Edits to an antibody Fv against a Bacteroides heparinolyticus glycosyltransferase

The target was a glycosyltransferase from Bacteroides heparinolyticus, possibly a single domain of it: MKMKIAYCIPALYYPSGMERVLTMKANYLARQGHEIHIIITDGGDKKPYFPLDESVKVHQLNIDFEEPYKHFLLCRLWLYRQRMYKLKERLSVCLSHIQPDITISLLRRDINIIDRMKDGSIKIGEIHFDRLHYRYFNARWLPSVLNSYIQRRWMGNLVRELRKLSKFVVLTYEDLAYWTELDNVMVIPNPASFFP

The starting Fv, with its heavy chain (HC) and light chain (LC) each numbered sequentially, was: VH: QVQLVQSGAEVKKPGASVKVSCKASGYTFTDYRIHWVRQAPGQRLEWMGWINPNIGNTKYSQKFQGRVTITRDTSASTAYMELSSLRSEDTAVYYCAGYRYDGRHDELNGYWGQGTLVTVSS VL: DIQMTQSPSTLSASVGDRVTITCRASQSILKYLAWYQQKPGKAPKLLIYDASKLQSGVPSRFSGSGSGTEFTLTISSLQPDDFATYYCQQLVRQPYTFGQGTKVEIK

Modelled complex:
Amino acid sequence: MKMKIAYCIPALYYPSGMERVLTMKANYLARQGHEIHIIITDGGDKKPYFPLDESVKVHQLNIDFEEPYKHFLLCRLWLYRQRMYKLKERLSVCLSHIQPDITISLLRRDINIIDRMKDGSIKIGEIHFDRLHYRYFNARWLPSVLNSYIQRRWMGNLVRELRKLSKFVVLTYEDLAYWTELDNVMVIPNPASFFP
Amino acid sequence: QVQLVQSGAEVKKPGASVKVSCKASGYTFTDYRIHWVRQAPGQRLEWMGWINPNIGNTKYSQKFQGRVTITRDTSASTAYMELSSLRSEDTAVYYCAGYRYDGRHDELNGYWGQGTLVTVSS
Amino acid sequence: DIQMTQSPSTLSASVGDRVTITCRASQSILKYLAWYQQKPGKAPKLLIYDASKLQSGVPSRFSGSGSGTEFTLTISSLQPDDFATYYCQQLVRQPYTFGQGTKVEIK
């Protein structure tokens, strides 16, 4: 069955594991006849680090979450909120134009708004790292009790957003055990396990 | 040649339901979202909802939520729109329209059925 | 909901005239606007999508322009077959709303 799939990731120019896994999945699915779209927010005109199949379409929203970190603290908070409004607007329009069957979040800033998108696609979250490394908070200038409180709040917000999605995909059965508070979790192995 | 052929005109009494069919030919049925749009006499076109035939999910205009049901039969390449609790103001021509955005070629294709007149009178 | 307002509501023109129809959106729809032609008793026919792109089989005398909230459909040299009602539609946010129409009549 041919599917139209949209992935959300901040950028493609980094040589990281998330970009590698996404690129491998996108190329594999495109070669199987699926229509693949990748939606990015940062990196301007920078080329993808890993080569994409010609048929994979990249959509640049030009939000630039990296730019606010160049300003002082109060300005950074205001610019971040402006960026989130821009993301919500531009992602909504982009998905409504693409009309995908499935939209997949890689659990970046889009995870907080993807359930509100009214394009009609099935919304899926997919994590490429284990839970212990995702949304970790430890500020060295704060007491350990306050760090733990902030960490729990941040993870709690993520779990709340994941419950709103159709499915949440993890890479291994070991990872499944970390997400016991969710009833919409499934295991789909990393595509790298299919290439010798 | 792409073609959307709708079922024939219907006359209904208030409170009844109507189900209009839309049979597609000349393209892969599951590639196109099927929209339903109506036009009351002398009025503008009004979007009612759509179905994605590939996965069967739907969206409805809030105005029709609770009264409209859009379905499909992929083996027959046919979409259906059912409107319940009919009133006289539901008298209109009902159209199906197939739309596909091809992101690889940045191209939109849209085709319309011939329309189905539904008359609601006592 | 995004309101779509067309002007004029009715337009009288002669064969050979240049005809311009305007569509305004209540909020930005970027370029995602379609134009349709509808003759009495017939289904709408898609003319223009993405504000300016012609659907296959549509004569080149039809053109579209605009972005954001203001859009224009132009018929460069009106032909007898072009006397019809024209509608715009935004395709960015559900419900996908239409304009009220512009009837192009024989002068």

All structures and statements about binding below come from computation, not from experiment.

The first mutant, HC R100Y, ranked far lower than the starting design. The arginine, in CDR-H3, had only grazed target E35, and with tyrosine there the complex could not be modelled reliably. Losing a positive charge near that glutamate may have mattered, but so faint a contact does not explain the size of the drop.

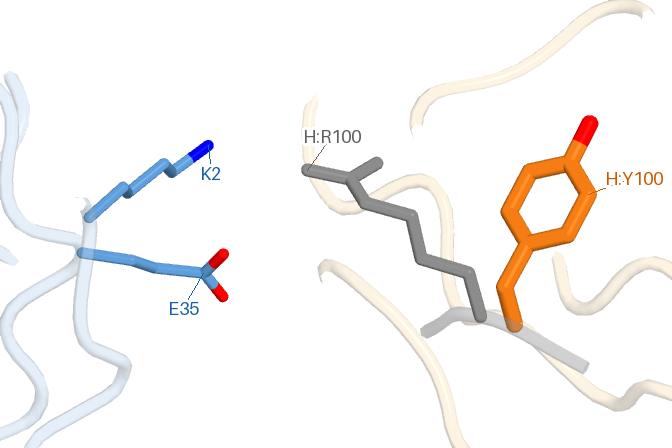
HC R100Y near target K2 and E35, with the old side chain in gray, the new one in orange and target residues in blue. Throughout, dashed lines are the polar contacts of just the one model drawn; some don't hold up in repeat predictions, and the text doesn't count them.

HC Y101F + LC V92L came out far behind in the prediction. HC Y101, in CDR-H3, had lain against target H97 and I98, hydrogen-bonding to H97 and, through its backbone, to target K4. LC V92, in CDR-L3, had made a backbone hydrogen bond to target S96. The mutant had no dependable pose. Phenylalanine lacks the hydroxyl and leucine needs more room than valine, so either edit could have been responsible.

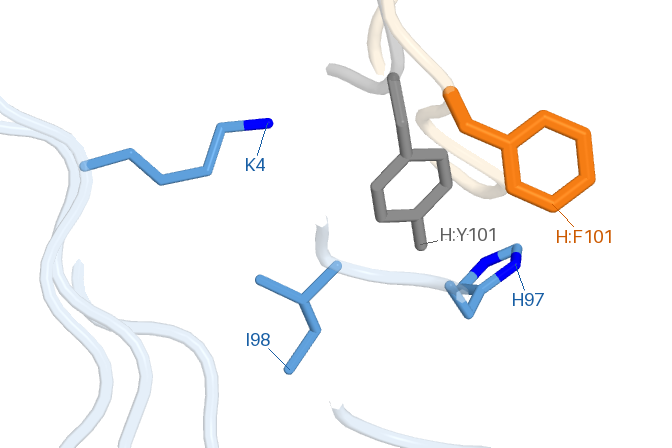
HC Y101F laid onto the earlier design's pose, with target K4, H97 and I98.

HC Y99N was predicted to destabilize the complex severely. This CDR-H3 tyrosine had no persistent contact with the target, yet its replacement left the binding mode uncertain. The contacts offer no explanation, although the ring may have supported the shape of the loop.

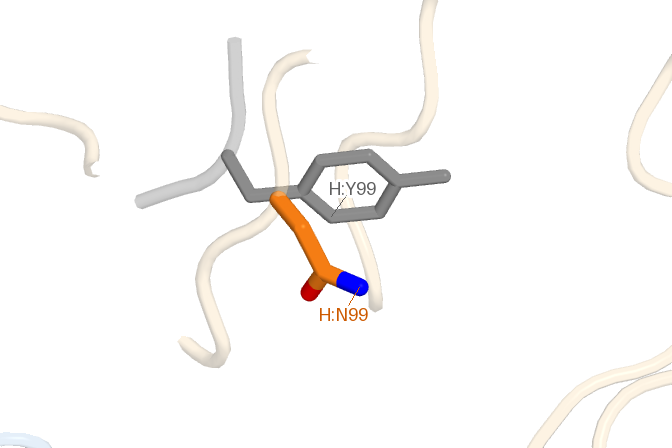
HC Y99N, with no target residue close enough to be drawn.

HC Y101F + LC Y32N ranked lower than the starting design. LC Y32, in CDR-L1, had rested on target V93 and H97, so both edited tyrosines had touched the same histidine. No trustworthy pose emerged. The mutant gave up a hydroxyl on one side of H97 and an aromatic ring on another, and the two costs could not be separated.

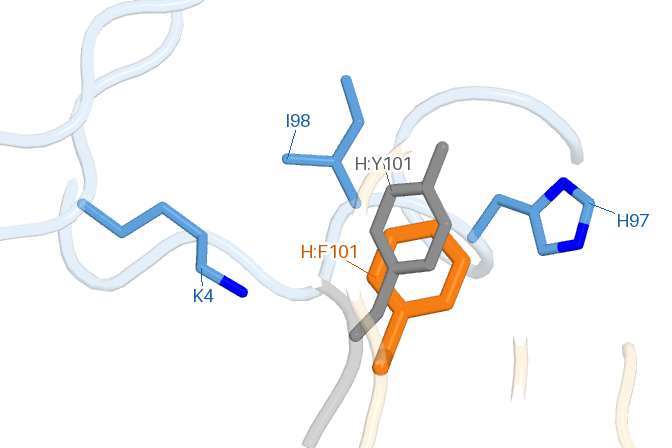
HC Y101F with target K4, H97 and I98.

With HC Y101K, the design fell far behind in the prediction and could not be placed with confidence. A flexible, charged lysine is a poor substitute for a flat ring against target H97 and I98, and it may also have been repelled by target K4.

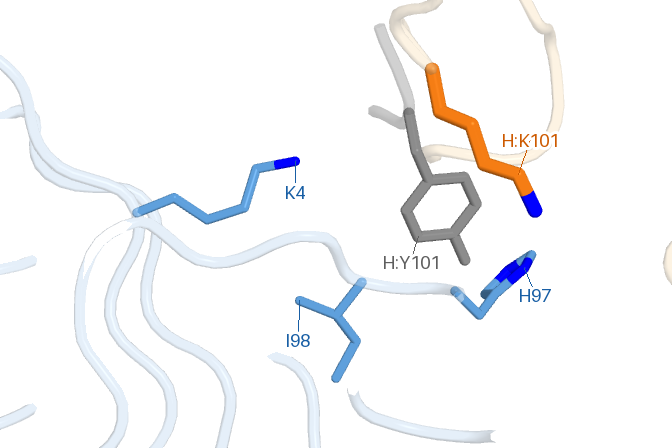
HC Y101K laid onto the earlier design's pose, with target K4, H97 and I98.

HC D31V ranked higher and became the best design so far. The aspartate, in CDR-H1, had just brushed target K2, whereas the valine made no lasting contact with the target. No new interaction at this position accounted for the gain.

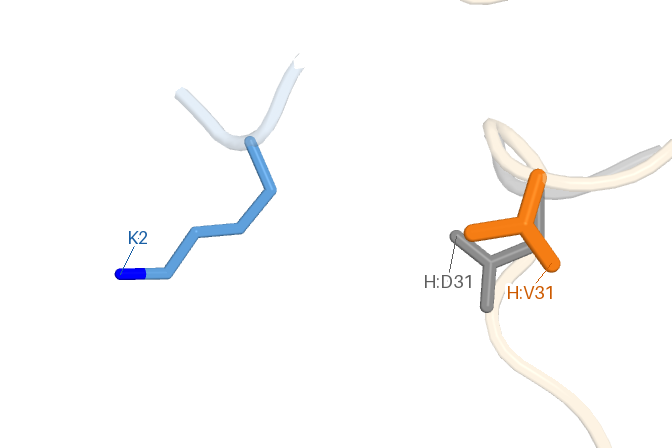
HC D31V beside target K2.

HC R33L + LC D50T was predicted to destabilize the complex greatly relative to that design. HC R33, in CDR-H1, had lain against target Q99 and hydrogen-bonded to the backbone of target D119, while LC D50, in CDR-L2, had only skimmed target H97. The mutant's pose was unreliable. Leucine cannot donate a side-chain hydrogen bond, which makes the loss of arginine the likelier cause, but neither edit was tested alone.

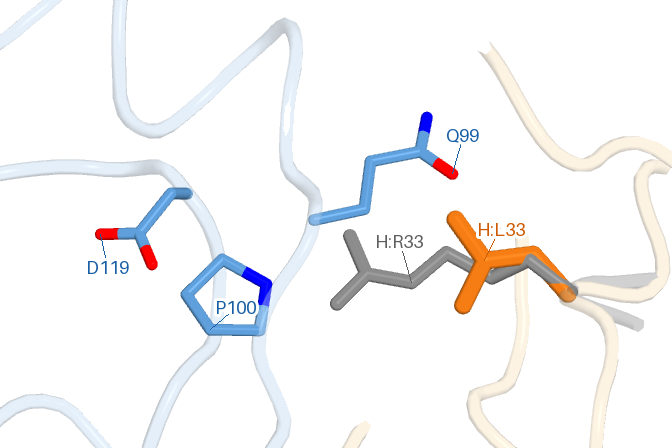
HC R33L laid onto the earlier design's pose, with target Q99, P100 and D119.

LC L30Y came out ahead in the prediction and joined HC D31V in the best design so far. Both the leucine and the tyrosine at this CDR-L1 position packed against V93, on a target helix. The ring plausibly covered the valine more fully, while bringing a polar tip toward target E89, one helical turn away.

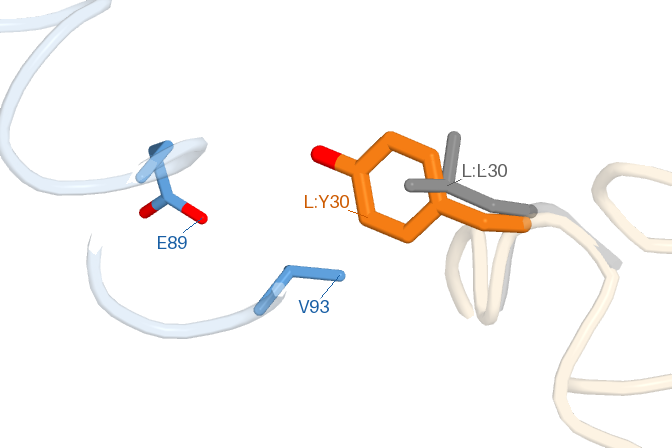
LC L30Y with target E89 and V93.

HC Y99N, tried again on this background, ranked lower. This time a pose was obtained, and asparagine touched target Q99 only lightly, as tyrosine had. Elsewhere, HC R100 gained a salt bridge to target E35, but HC Y101 lost its packing on target I98. These shifts suggest that HC Y99 helped to position the loop, and that the new charge pair did not make up for the disturbance.

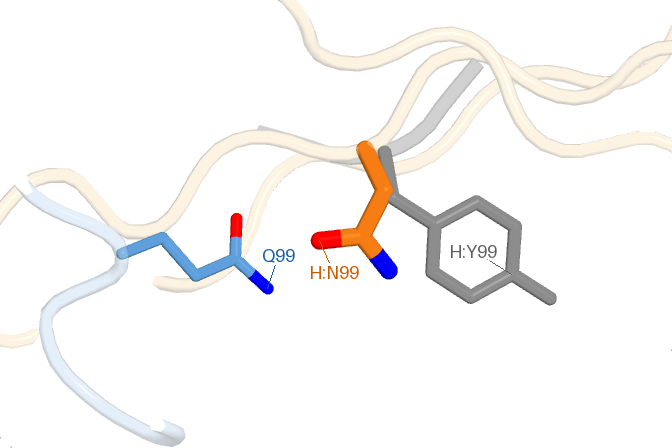
HC Y99N beside target Q99.

HC Y101N ranked far below the best design so far. There, the tyrosine had packed on target H97 and I98 and kept its backbone hydrogen bond to target K4, but the mutant yielded no credible pose. Asparagine can form hydrogen bonds, yet is probably too short and polar to replace the ring's packing.

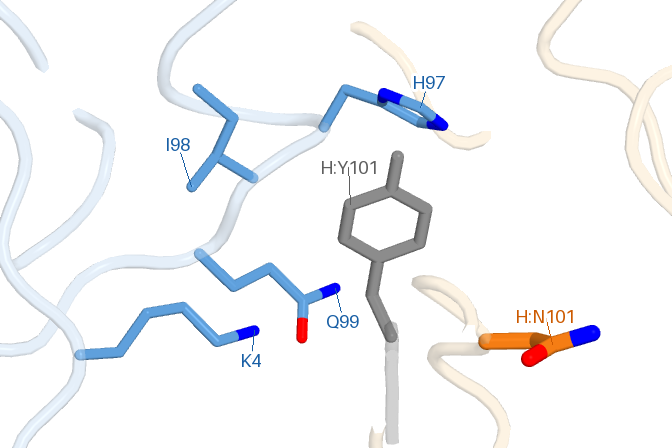
HC Y101N laid onto the earlier design's pose, with target K4, H97, I98 and Q99.

For HC I55H + LC V92N, the prediction was a strongly destabilized complex. HC I55, in CDR-H2, had nestled against target D101 and I122, and LC V92 against target V93. The mutant could not be positioned reliably. Each edit put a polar side chain against a nonpolar target residue, so either or both may have spoiled the fit.

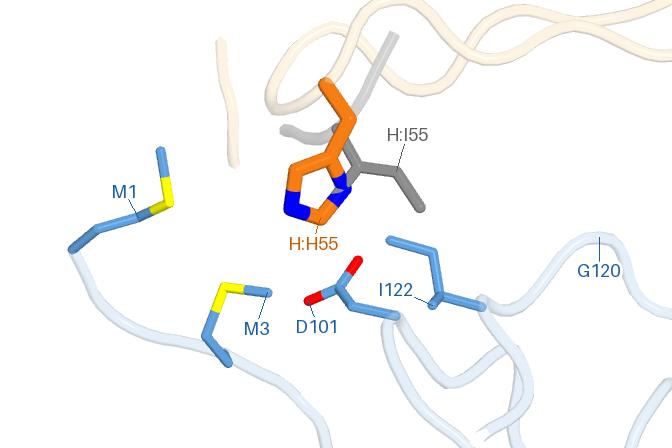
HC I55H laid onto the earlier design's pose, with target M1, M3, D101, G120 and I122.

HC G56D + LC R93Y was predicted to stabilize the complex, and both edits were carried into the best design so far. HC position 56, in CDR-H2, had no regular target contact as either residue. In CDR-L3, LC R93 had formed a salt bridge with target E89; the tyrosine instead hydrogen-bonded to E89 and also packed on target V93. Serving both neighbours may have been worth more than the charge pair, although the gain cannot be assigned to one edit.

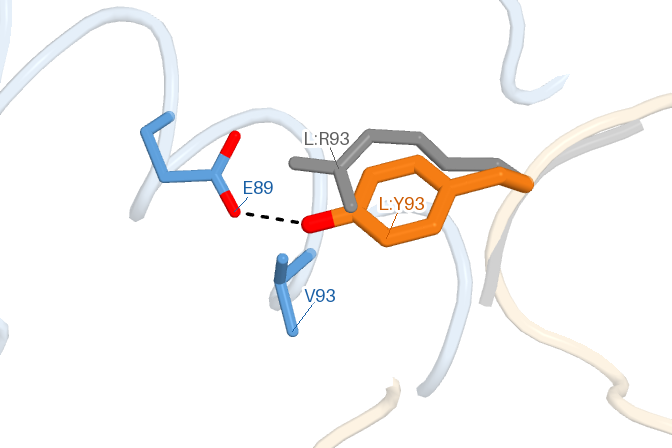
LC R93Y with target E89 and V93.

HC Y101I came out far behind in the prediction, with no well-defined pose. The tyrosine had again been packing on target H97 and I98 and hydrogen-bonding to H97 and K4. Isoleucine kept hydrophobic bulk but lacked the ring and hydroxyl. Together with the lysine and asparagine mutants, this suggested that the site needed tyrosine's particular mix of shape and polarity.

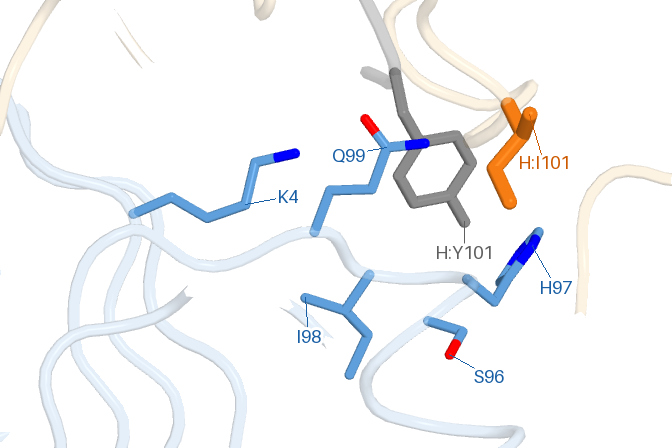
HC Y101I laid onto the earlier design's pose, with target K4, S96, H97, I98 and Q99.

HC G110A + LC Q94D ranked about level with the best design so far and was not kept. HC position 110, in CDR-H3, made no sustained target contact before or after. LC Q94, in CDR-L3, had hydrogen-bonded to the backbone of target K118, and the aspartate lost that bond without pairing with the lysine. The bond apparently mattered little, unless the alanine offset its loss.

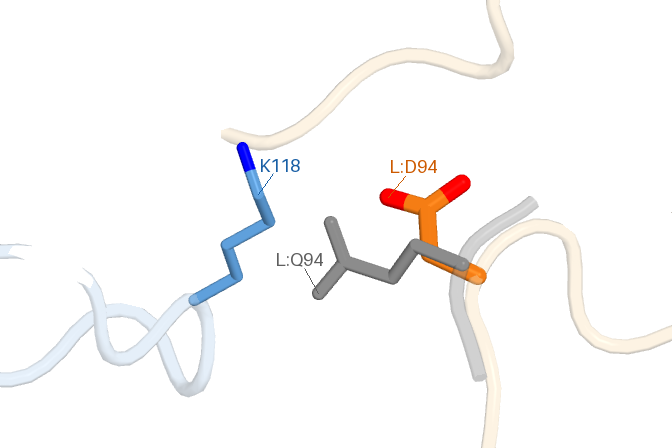
LC Q94D beside target K118.

HC H105K left the ranking essentially unchanged and was not adopted. Neither histidine nor lysine at this CDR-H3 position engaged the target consistently, so the added charge presumably had no partner there.

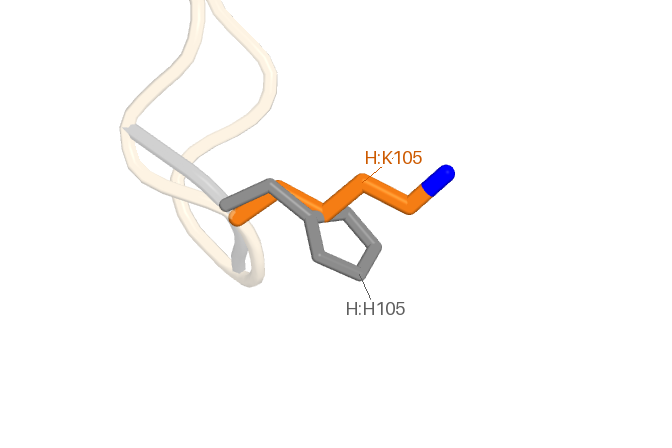
HC H105K, with no target residue close enough to be drawn.

HC V31D, which restored the original aspartate, came out roughly even in the prediction, and valine was retained. Neither residue held a contact with the target on this background. The earlier benefit of valine may therefore have depended on the surrounding sequence or reflected variation between predictions.

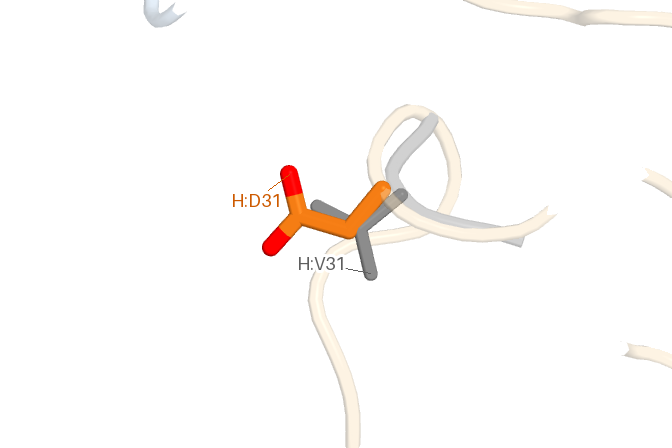
HC V31D, with no target residue close enough to be drawn.

The best design overall carried HC D31V + HC G56D + LC L30Y + LC R93Y. It ranked far higher than the starting design, and its interface was predicted with moderate confidence. Its sequence was: VH: QVQLVQSGAEVKKPGASVKVSCKASGYTFTVYRIHWVRQAPGQRLEWMGWINPNIDNTKYSQKFQGRVTITRDTSASTAYMELSSLRSEDTAVYYCAGYRYDGRHDELNGYWGQGTLVTVSS VL: DIQMTQSPSTLSASVGDRVTITCRASQSIYKYLAWYQQKPGKAPKLLIYDASKLQSGVPSRFSGSGSGTEFTLTISSLQPDDFATYYCQQLVYQPYTFGQGTKVEIK

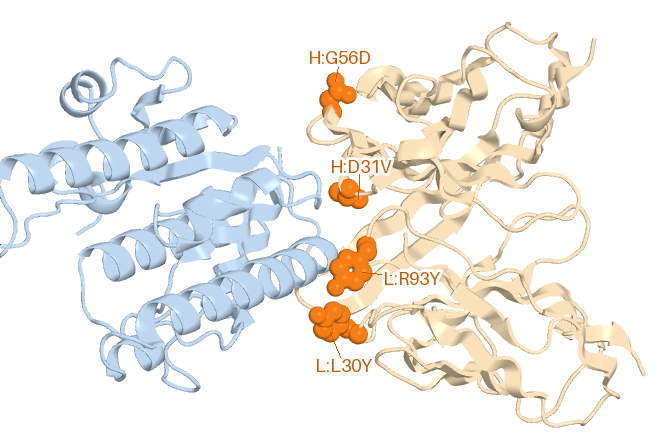
The whole final complex, with the target in pale blue, the binder in pale orange and the side chains that differ from the start as orange spheres.

The predictions favored aromatic side chains along the target helix running from E89 to I98. Tyrosines at LC 30 and LC 93 each packed on target V93 and hydrogen-bonded to target E89 in the final model. LC Y32 covered target V93 and H97, and the small, nonpolar LC V92 also sat on V93. HC Y101 was the most clearly required residue, packing on target H97 and I98 and hydrogen-bonding to H97. Beside it, the CDR-H3 backbone bonded to target K4 and E35, and HC Y99 and HC R100 were best retained despite their scant direct contact.

On the neighbouring target loops, the models favored keeping HC R33 as a donor to the backbone of target P100 and D119, and a nonpolar HC I55 against target I122, though both were changed only in double mutants. HC N52 and HC N54 hydrogen-bonded to target D101, and HC W50 covered target D119 and G120, but these were never varied. HC 31, 105 and 110 and LC 94 appeared tolerant of the edits tried. The predictions argued against replacing the ring at HC 101 or shrinking HC Y99 and, less firmly, against swapping the packing residues at HC 55, LC 32 and LC 92 for the polar ones tested.